A binder for this bacterial toxin faced a mixed chemical problem. The largely helical site offered aromatic and aliphatic side chains, which favor close nonpolar packing, interspersed with charged groups, which are costly to bury without a partner.

Target sequence: MASYKLSSAAESDLKRIWFRGLDEFGETQADAYYYRFIERFEQLAEQPYIAPAVDDIRQGYRRAVCGVDNIYYRIHGDSIKIMRVLGRQDAQLNL

Starting nanobody: EVQLVESGGGVVQPGGSLRLSCVASRITISTSIMAWYRQTPGNQRDWLATILLDDITAYADSVKGRFTVSRDNAKNTVYLQMNSLRPEDTALYYCRDGRYDYWGQGTLVTVSS

Computed backbone of the complex, before any changes:
């Protein structure tokens, strides 16, 4: 079965996103959004090439959308590694 | 039927420590966001700590540095280690499952001199 792994930077990104959701909308909405990421990661692991490559941003990366955020990942054999999860503004600052 | 059962509450002096446990049945905690809340009479439940699927943890400011959430997936159990307890930590403590929104019945913690 296809799998994914998170970089330490992606873990920090998810924590930031979850905490912002908690603060703005409450835990139910923050949890729901977090589970959307998990589901999206699983989909990308099953179909790693479905999202476009963004080598002009960072070599070897692909970019997928989840909600208002972008998932940046690399393909690593029969799995993927989630490198960052960033909003559009954050991507300009942190890739 | 899904159940969350908290235990480990009791009476402790200020500055003391307790470890709460939340044993889950009929759900798998390794695929669930799990959280701890507390409630005093007449007030809403206050969020304290959450543990996400990859053991990423978050804490309310009021407990950061004193409380630690963790889990043991083999025992299907979530823990809350509470250190440096204060009288204002006296409350009924609940664990919560974030996938299906199940709650335990709570375990009472009393901090008094």
């Amino acid at each position: 079965m296809a799998s994914y792994k998170l970089s330490s930077a992606a873990e920090s990104d998810l924590k930031r996103i979850w905490f912002r959701g908690l603060d703005e909308f409450g835990e139910t909405q923050a949890d729901a959004y977090y589970y959307r990421f998990i589901e999206r990661f699983e989909q990308l692991a099953e179909q790693p090439y479905i999202a476009p490559a963004v080598d002009d941003i960072r070599q070897g990366y692909r970019r997928a959308v989840c909600g208002v955020d972008n998932i940046y990942y690399r393909i690593h054999g029969d799995s993927i590694k989630i490198m960052r999860v960033l909003g559009r503004q954050d991507a300009q600052l942190n890739l | 039927e899904v159940q969350l059962v908290e235990s480990g509450g009791g009476v402790v002096q200020p500055g003391g420590s307790l470890r709460l446990s939340c044993v889950a049945s009929r759900i798998t905690i390794s695929t669930s966001i799990m959280a701890w809340y507390r409630q005093t009479p007449g007030n809403q439940r206050d969020w304290l700590a959450t543990i996400l699927l990859d053991d990423i943890t978050a804490y309310a400011d009021s407990v950061k540095g004193r409380f630690t959430v963790s889990r043991d997936n083999a025992k299907n159990t979530v823990y809350l280690q509470m250190n440096s307890l204060r009288p204002e930590d006296t409350a009924l403590y609940y664990c919560r499952d974030g996938r299906y929104d199940y709650w335990g019945q709570g375990t009472l913690v009393t901090v008094s001199s």

All structures and changes in binding described here were computed, not measured. Numbering runs sequentially along each chain, not by an antibody scheme. Each round made substitutions in the template, the best binder up to that point.

## Round 1: positions 50 and 99

T50→N and R99→D replaced a CDR2 threonine lying against target W18 and a CDR3 arginine lying against target Y35. Predicted affinity turned out far lower. No reliable binding geometry emerged. More polar groups may have suited these aromatic surfaces poorly, but neither substitution could be blamed alone.

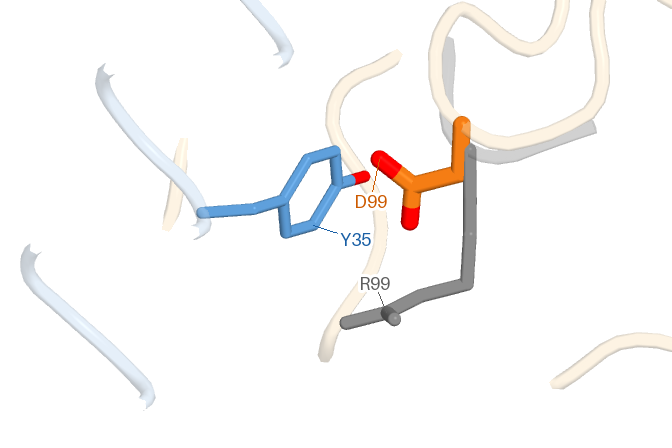
R99→D near target Y35, with the variant laid onto the earlier pose, the old side chain gray, the new orange and the target's residues blue. Only one of the repeated predictions is pictured each time, with dashes for its possible hydrogen bonds; only those that persist from model to model count as bonds in the text.

## Round 2: positions 33 and 52

I33→Y and L52→M altered the center of the interface. I33 had nestled against target D31, Y34 and Y35, hydrogen-bonding to Y35 through its backbone, while L52 touched target W18 and Y34. Relative to the template, the pair greatly weakened the predicted association. The binder could not be placed with confidence, perhaps because tyrosine was too bulky.

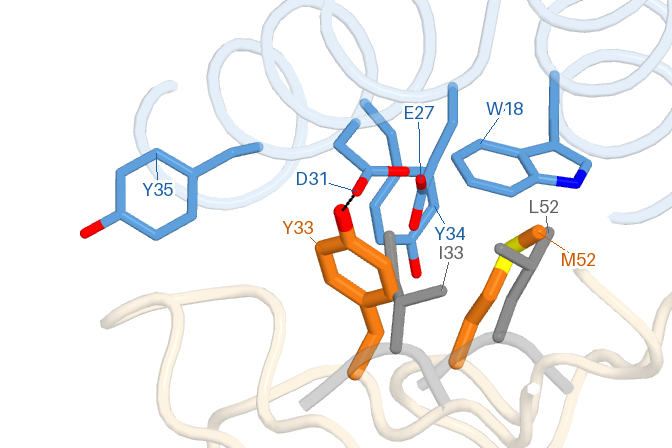
I33→Y and L52→M with target W18, D31, Y34 and Y35.

## Round 3: position 31

Next came T31→R, at a CDR1 threonine that only grazed target Y35. The result was a tighter predicted binder. Arginine formed a salt bridge with target E42, its length and positive charge apparently recruiting an unused partner. R31 entered the template.

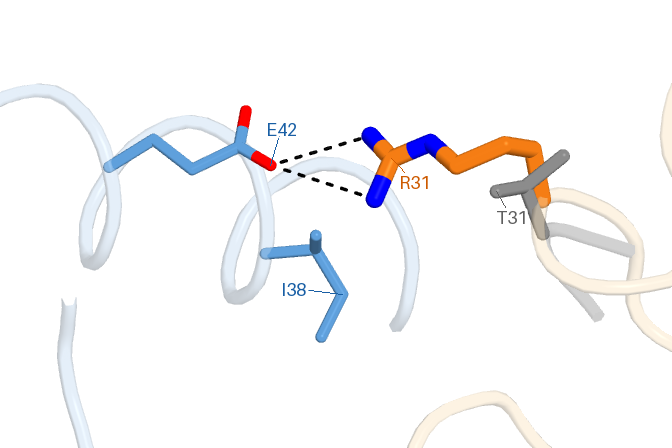
T31→R with target I38 and E42.

## Round 4: positions 32 and 33

In CDR1, S32→N changed a serine that brushed target Y35, and I33→F changed the isoleucine against target D31, Y34 and Y35. Together they sharply weakened modelled binding. No dependable pose was found. As in round 2, an aromatic ring at 33 may have crowded the interface.

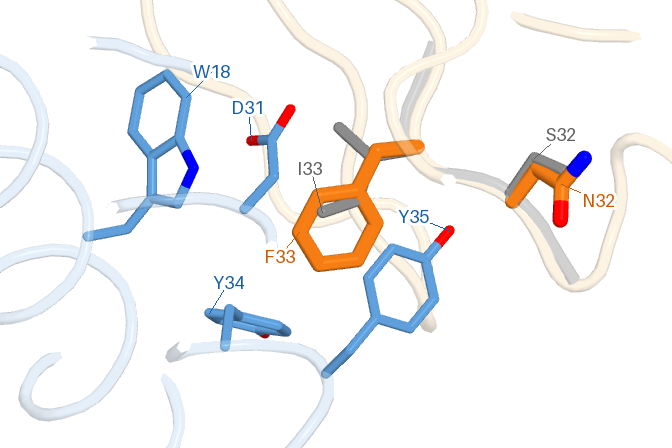
S32→N and I33→F with target W18, D31, Y34 and Y35.

## Round 5: position 99

R99→K exchanged an arginine that rested on target Y35 and hydrogen-bonded to it through the backbone. Computed affinity was essentially unchanged. Lysine kept both contacts, suggesting that the guanidinium group was dispensable. The template retained R99.

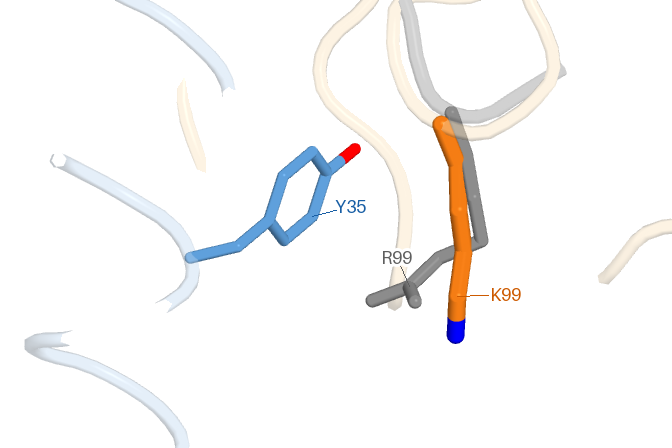
R99→K with target Y35.

## Round 6: positions 52 and 96

L52→M replaced the leucine against target W18 and Y34, while R96→Q removed an arginine salt-bridged to target E27 and D31. The substitutions weakened the predicted association. M52 kept the same neighbors, Q96 made just a hydrogen bond to E27, and binder L53 lost a backbone hydrogen bond to Y34. Either the lost charge pairing or the altered packing could have been responsible.

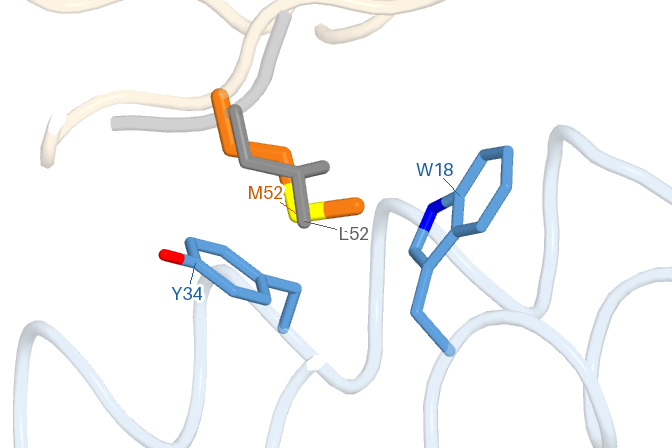
L52→M with target W18 and Y34.

## Round 7: positions 53 and 57

L53→I and T57→E were evaluated together. L53 had contacted target Y34, Y35 and I38, and the backbone of T57 had hydrogen-bonded to target K15. The variant was predicted to bind more tightly than the template. I53 touched Y35 and I38 but no longer Y34, E57 kept the backbone bond, and binder D54 gained contact with target Y4. The loop may have settled more favorably, though the credit could not be divided. Both substitutions were carried forward.

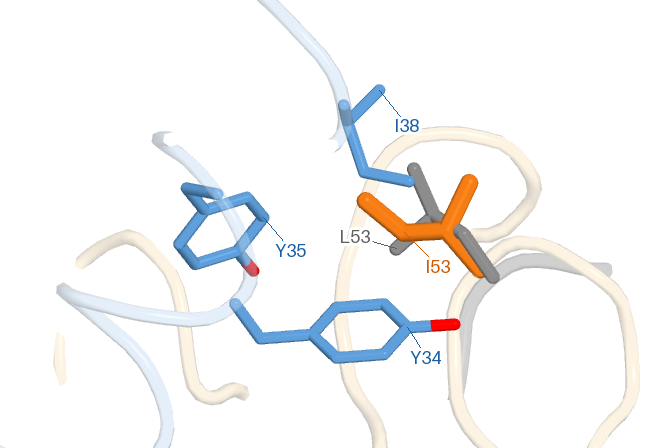
L53→I with target Y34, Y35 and I38.

## Round 8: position 98

In CDR3, G98→M added a side chain where glycine had skimmed target D31 and Y35. This severely weakened predicted binding. The complex had no convincing arrangement. Methionine probably lacked room, or the loop needed a backbone conformation that favors glycine.

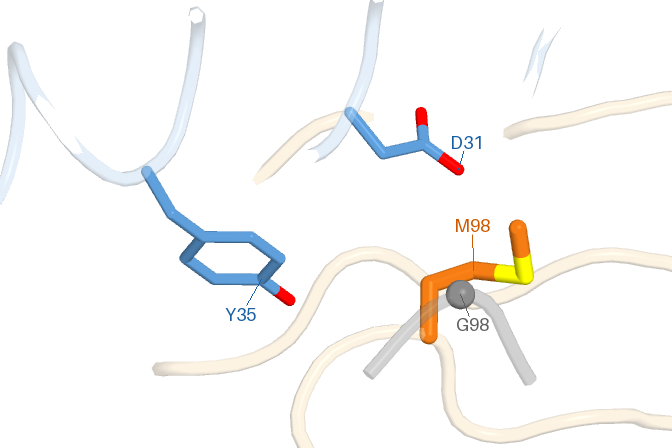
G98→M with target D31 and Y35.

## Round 9: positions 54 and 96

D54→H replaced an aspartate that touched target Y4 and L6 and hydrogen-bonded to Y4. R96→H replaced an arginine lying against target E27 and salt-bridged to target D31. Modelled affinity came out higher. H54 preserved the aspartate's contacts, H96 hydrogen-bonded to E27, and binder R99 lost its backbone bond to target Y35. The contacts did not explain the gain, but the salt bridge at 96 was evidently not essential. Both histidines joined the template.

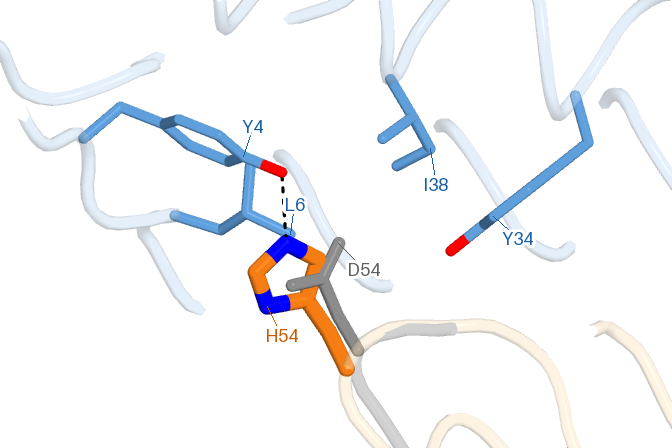
D54→H with target Y4, L6, Y34 and I38.

## Round 10: positions 33 and 57

I33→L moved a branch point in the side chain against target D31, Y34 and Y35, and E57→G stripped a residue whose backbone bonded to target K15. Relative to the template, the predicted association was much weaker. Those contacts all survived, and binder I53 gained one with target Y34. Subtler effects, such as leucine's shape or glycine's flexibility, may have mattered.

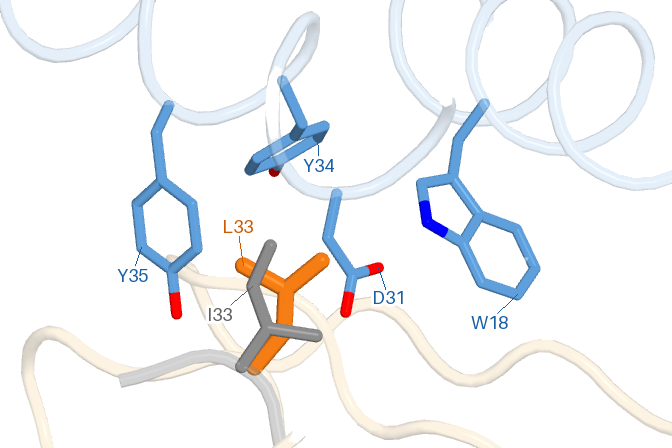
I33→L with target W18, D31, Y34 and Y35.

## Round 11: position 56

The next substitution, I56→N, altered an isoleucine resting on target E11 and K15. It gave a far looser predicted binder. Asparagine touched the same residues, and binder I53 again reached target Y34. Glutamate and lysine have nonpolar stems, which isoleucine probably covered better than a polar amide could.

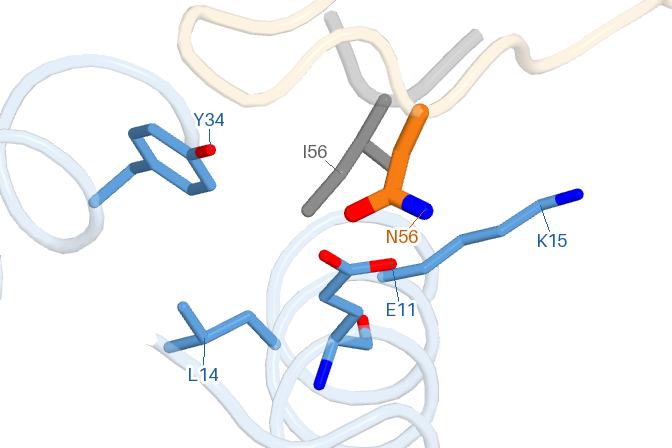
I56→N with target E11, L14, K15 and Y34.

## Round 12: positions 31 and 52

R31→G removed the arginine paired with target E42, and L52→F enlarged the residue against target W18 and Y34. Computed binding weakened greatly. G31 merely grazed target Y35. F52 kept its neighbors, but binder A58 lost contact with W18 and binder I53 lost its backbone bond to Y34, present in this template. The missing salt bridge likely contributed, as may crowding by the ring.

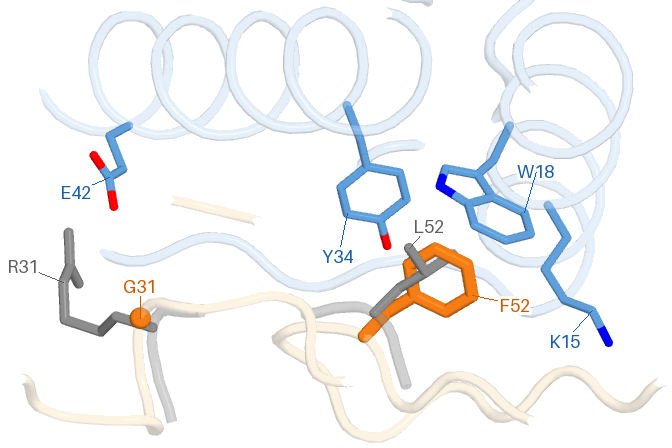
R31→G and L52→F with target K15, W18, Y34 and E42.

## Round 13: position 57

E57→R reversed the charge of the residue whose backbone bonded to target K15. Predicted affinity stayed about the same, and the bond persisted. Side-chain charge thus seemed unimportant here, hinting that glutamate's charge had not driven the gain in round 7. The template kept E57.

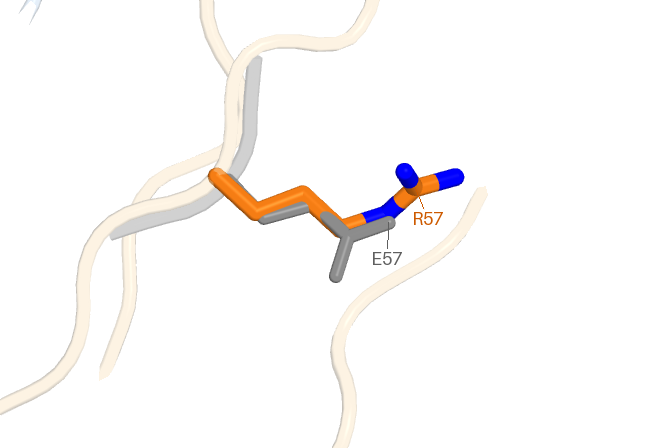
E57→R, with no target residue close enough to be drawn.

## Round 14: positions 32 and 33

S32→W enlarged the serine at the edge of target Y35, while I33→V shortened the isoleucine against target D31, Y34 and Y35. The pair greatly weakened the modelled association. W32 scarcely touched Y35, and V33 kept the same partners. The hydrogen bond to Y34 from binder I53 gave way to one from binder H54. Valine may have underfilled the space, or tryptophan disturbed the loop.

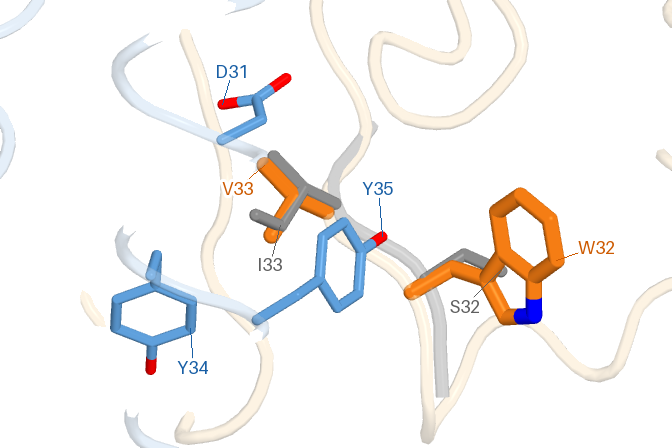
S32→W and I33→V with target D31, Y34 and Y35.

## Round 15: positions 53 and 54

I53→P and H54→F were evaluated next. I53 had touched target Y35 and I38, with a backbone bond to Y34, and H54 had touched target Y4 and L6, hydrogen-bonding to Y4. The result was a much looser predicted binder. P53 traded packing on Y35 for Y34, while F54 added contacts with target I38 and F41 but lost the hydrogen bond. That loss, or proline's rigidity, may have outweighed the extra nonpolar contact.

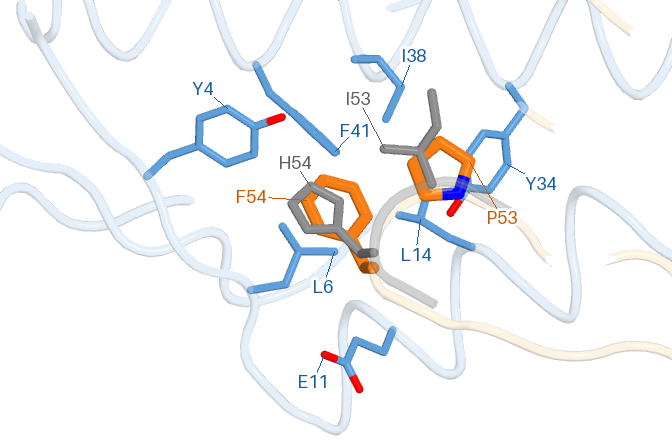
I53→P and H54→F with target Y4, L6, Y34, I38 and F41.

## Round 16: positions 32 and 50

S32→D and T50→D introduced acids where serine had brushed target Y35 and threonine had rested on target W18. They sharply weakened predicted binding. D32 only grazed W18, and D50 exchanged its packing for a salt bridge with target K15. That bridge perhaps could not repay the cost of taking carboxylates out of water.

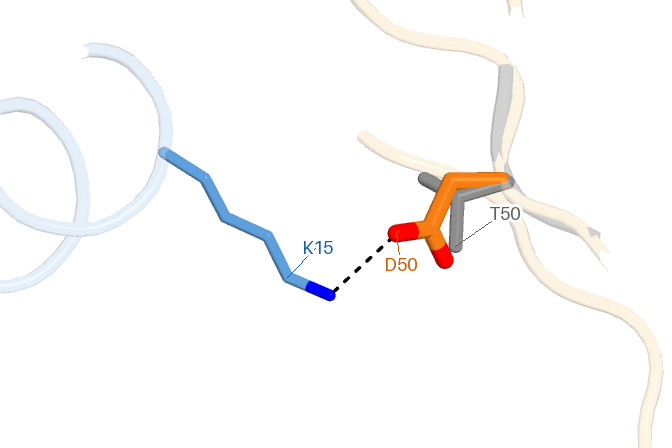
T50→D with target K15, the old binder laid onto the new pose.

## Round 17: positions 35 and 52

A35→F enlarged a binder alanine that just reached target E27, and L52→R charged the position against target W18 and Y34. Expected affinity fell steeply. The pose shifted, with F35 finding no stable contact and R52 forming salt bridges to target E27 and D31. Binder R31 left target E42 for Y4 and Y34, and binder Y37 lost E27. The new interactions apparently did not compensate for those displaced.

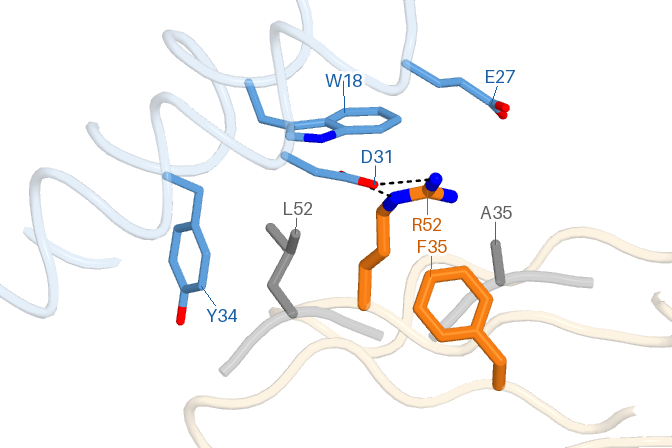
A35→F and L52→R with target W18, E27, D31 and Y34.

## The resulting binder

The best design was the template from round 9, carrying T31→R, L53→I, D54→H, T57→E and R96→H. It had a confidently modelled interface and was predicted to bind far better than the starting nanobody.

Final sequence: EVQLVESGGGVVQPGGSLRLSCVASRITISRSIMAWYRQTPGNQRDWLATILIHDIEAYADSVKGRFTVSRDNAKNTVYLQMNSLRPEDTALYYCHDGRYDYWGQGTLVTVSS

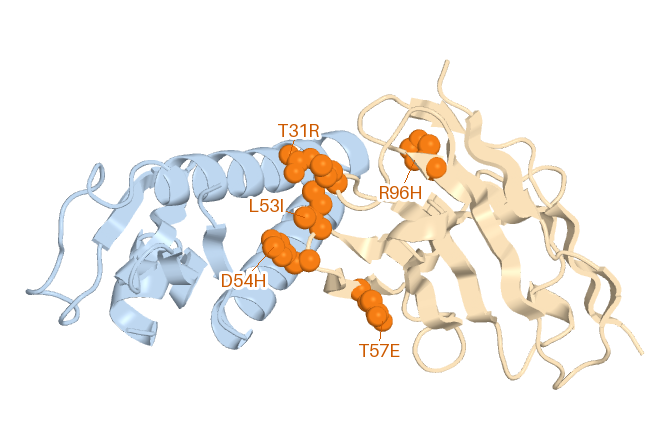
The whole final complex, with the target pale blue, the binder pale orange and side chains that differ from the start as orange spheres.

The predictions favored a largely nonpolar core, with binder I33, W47, T50, L52, I53 and A58 covering target W18, F19, Y34, Y35 and I38. Every variant at 33, 50 or 52 fared worse, although each carried a second substitution. Single substitutions gave firmer support for a long cation at 31 to reach target E42, a nonpolar side chain at 56 against target E11 and K15, and glycine at 98.

Around the core, the preferred binder offered hydrogen bonds from H54 to target Y4 and from Y37 and H96 to target E27. Position 57 tolerated either charge, and 99 accepted lysine or arginine. The predictions argued against extra bulk or charge in the core, even where it created new salt bridges.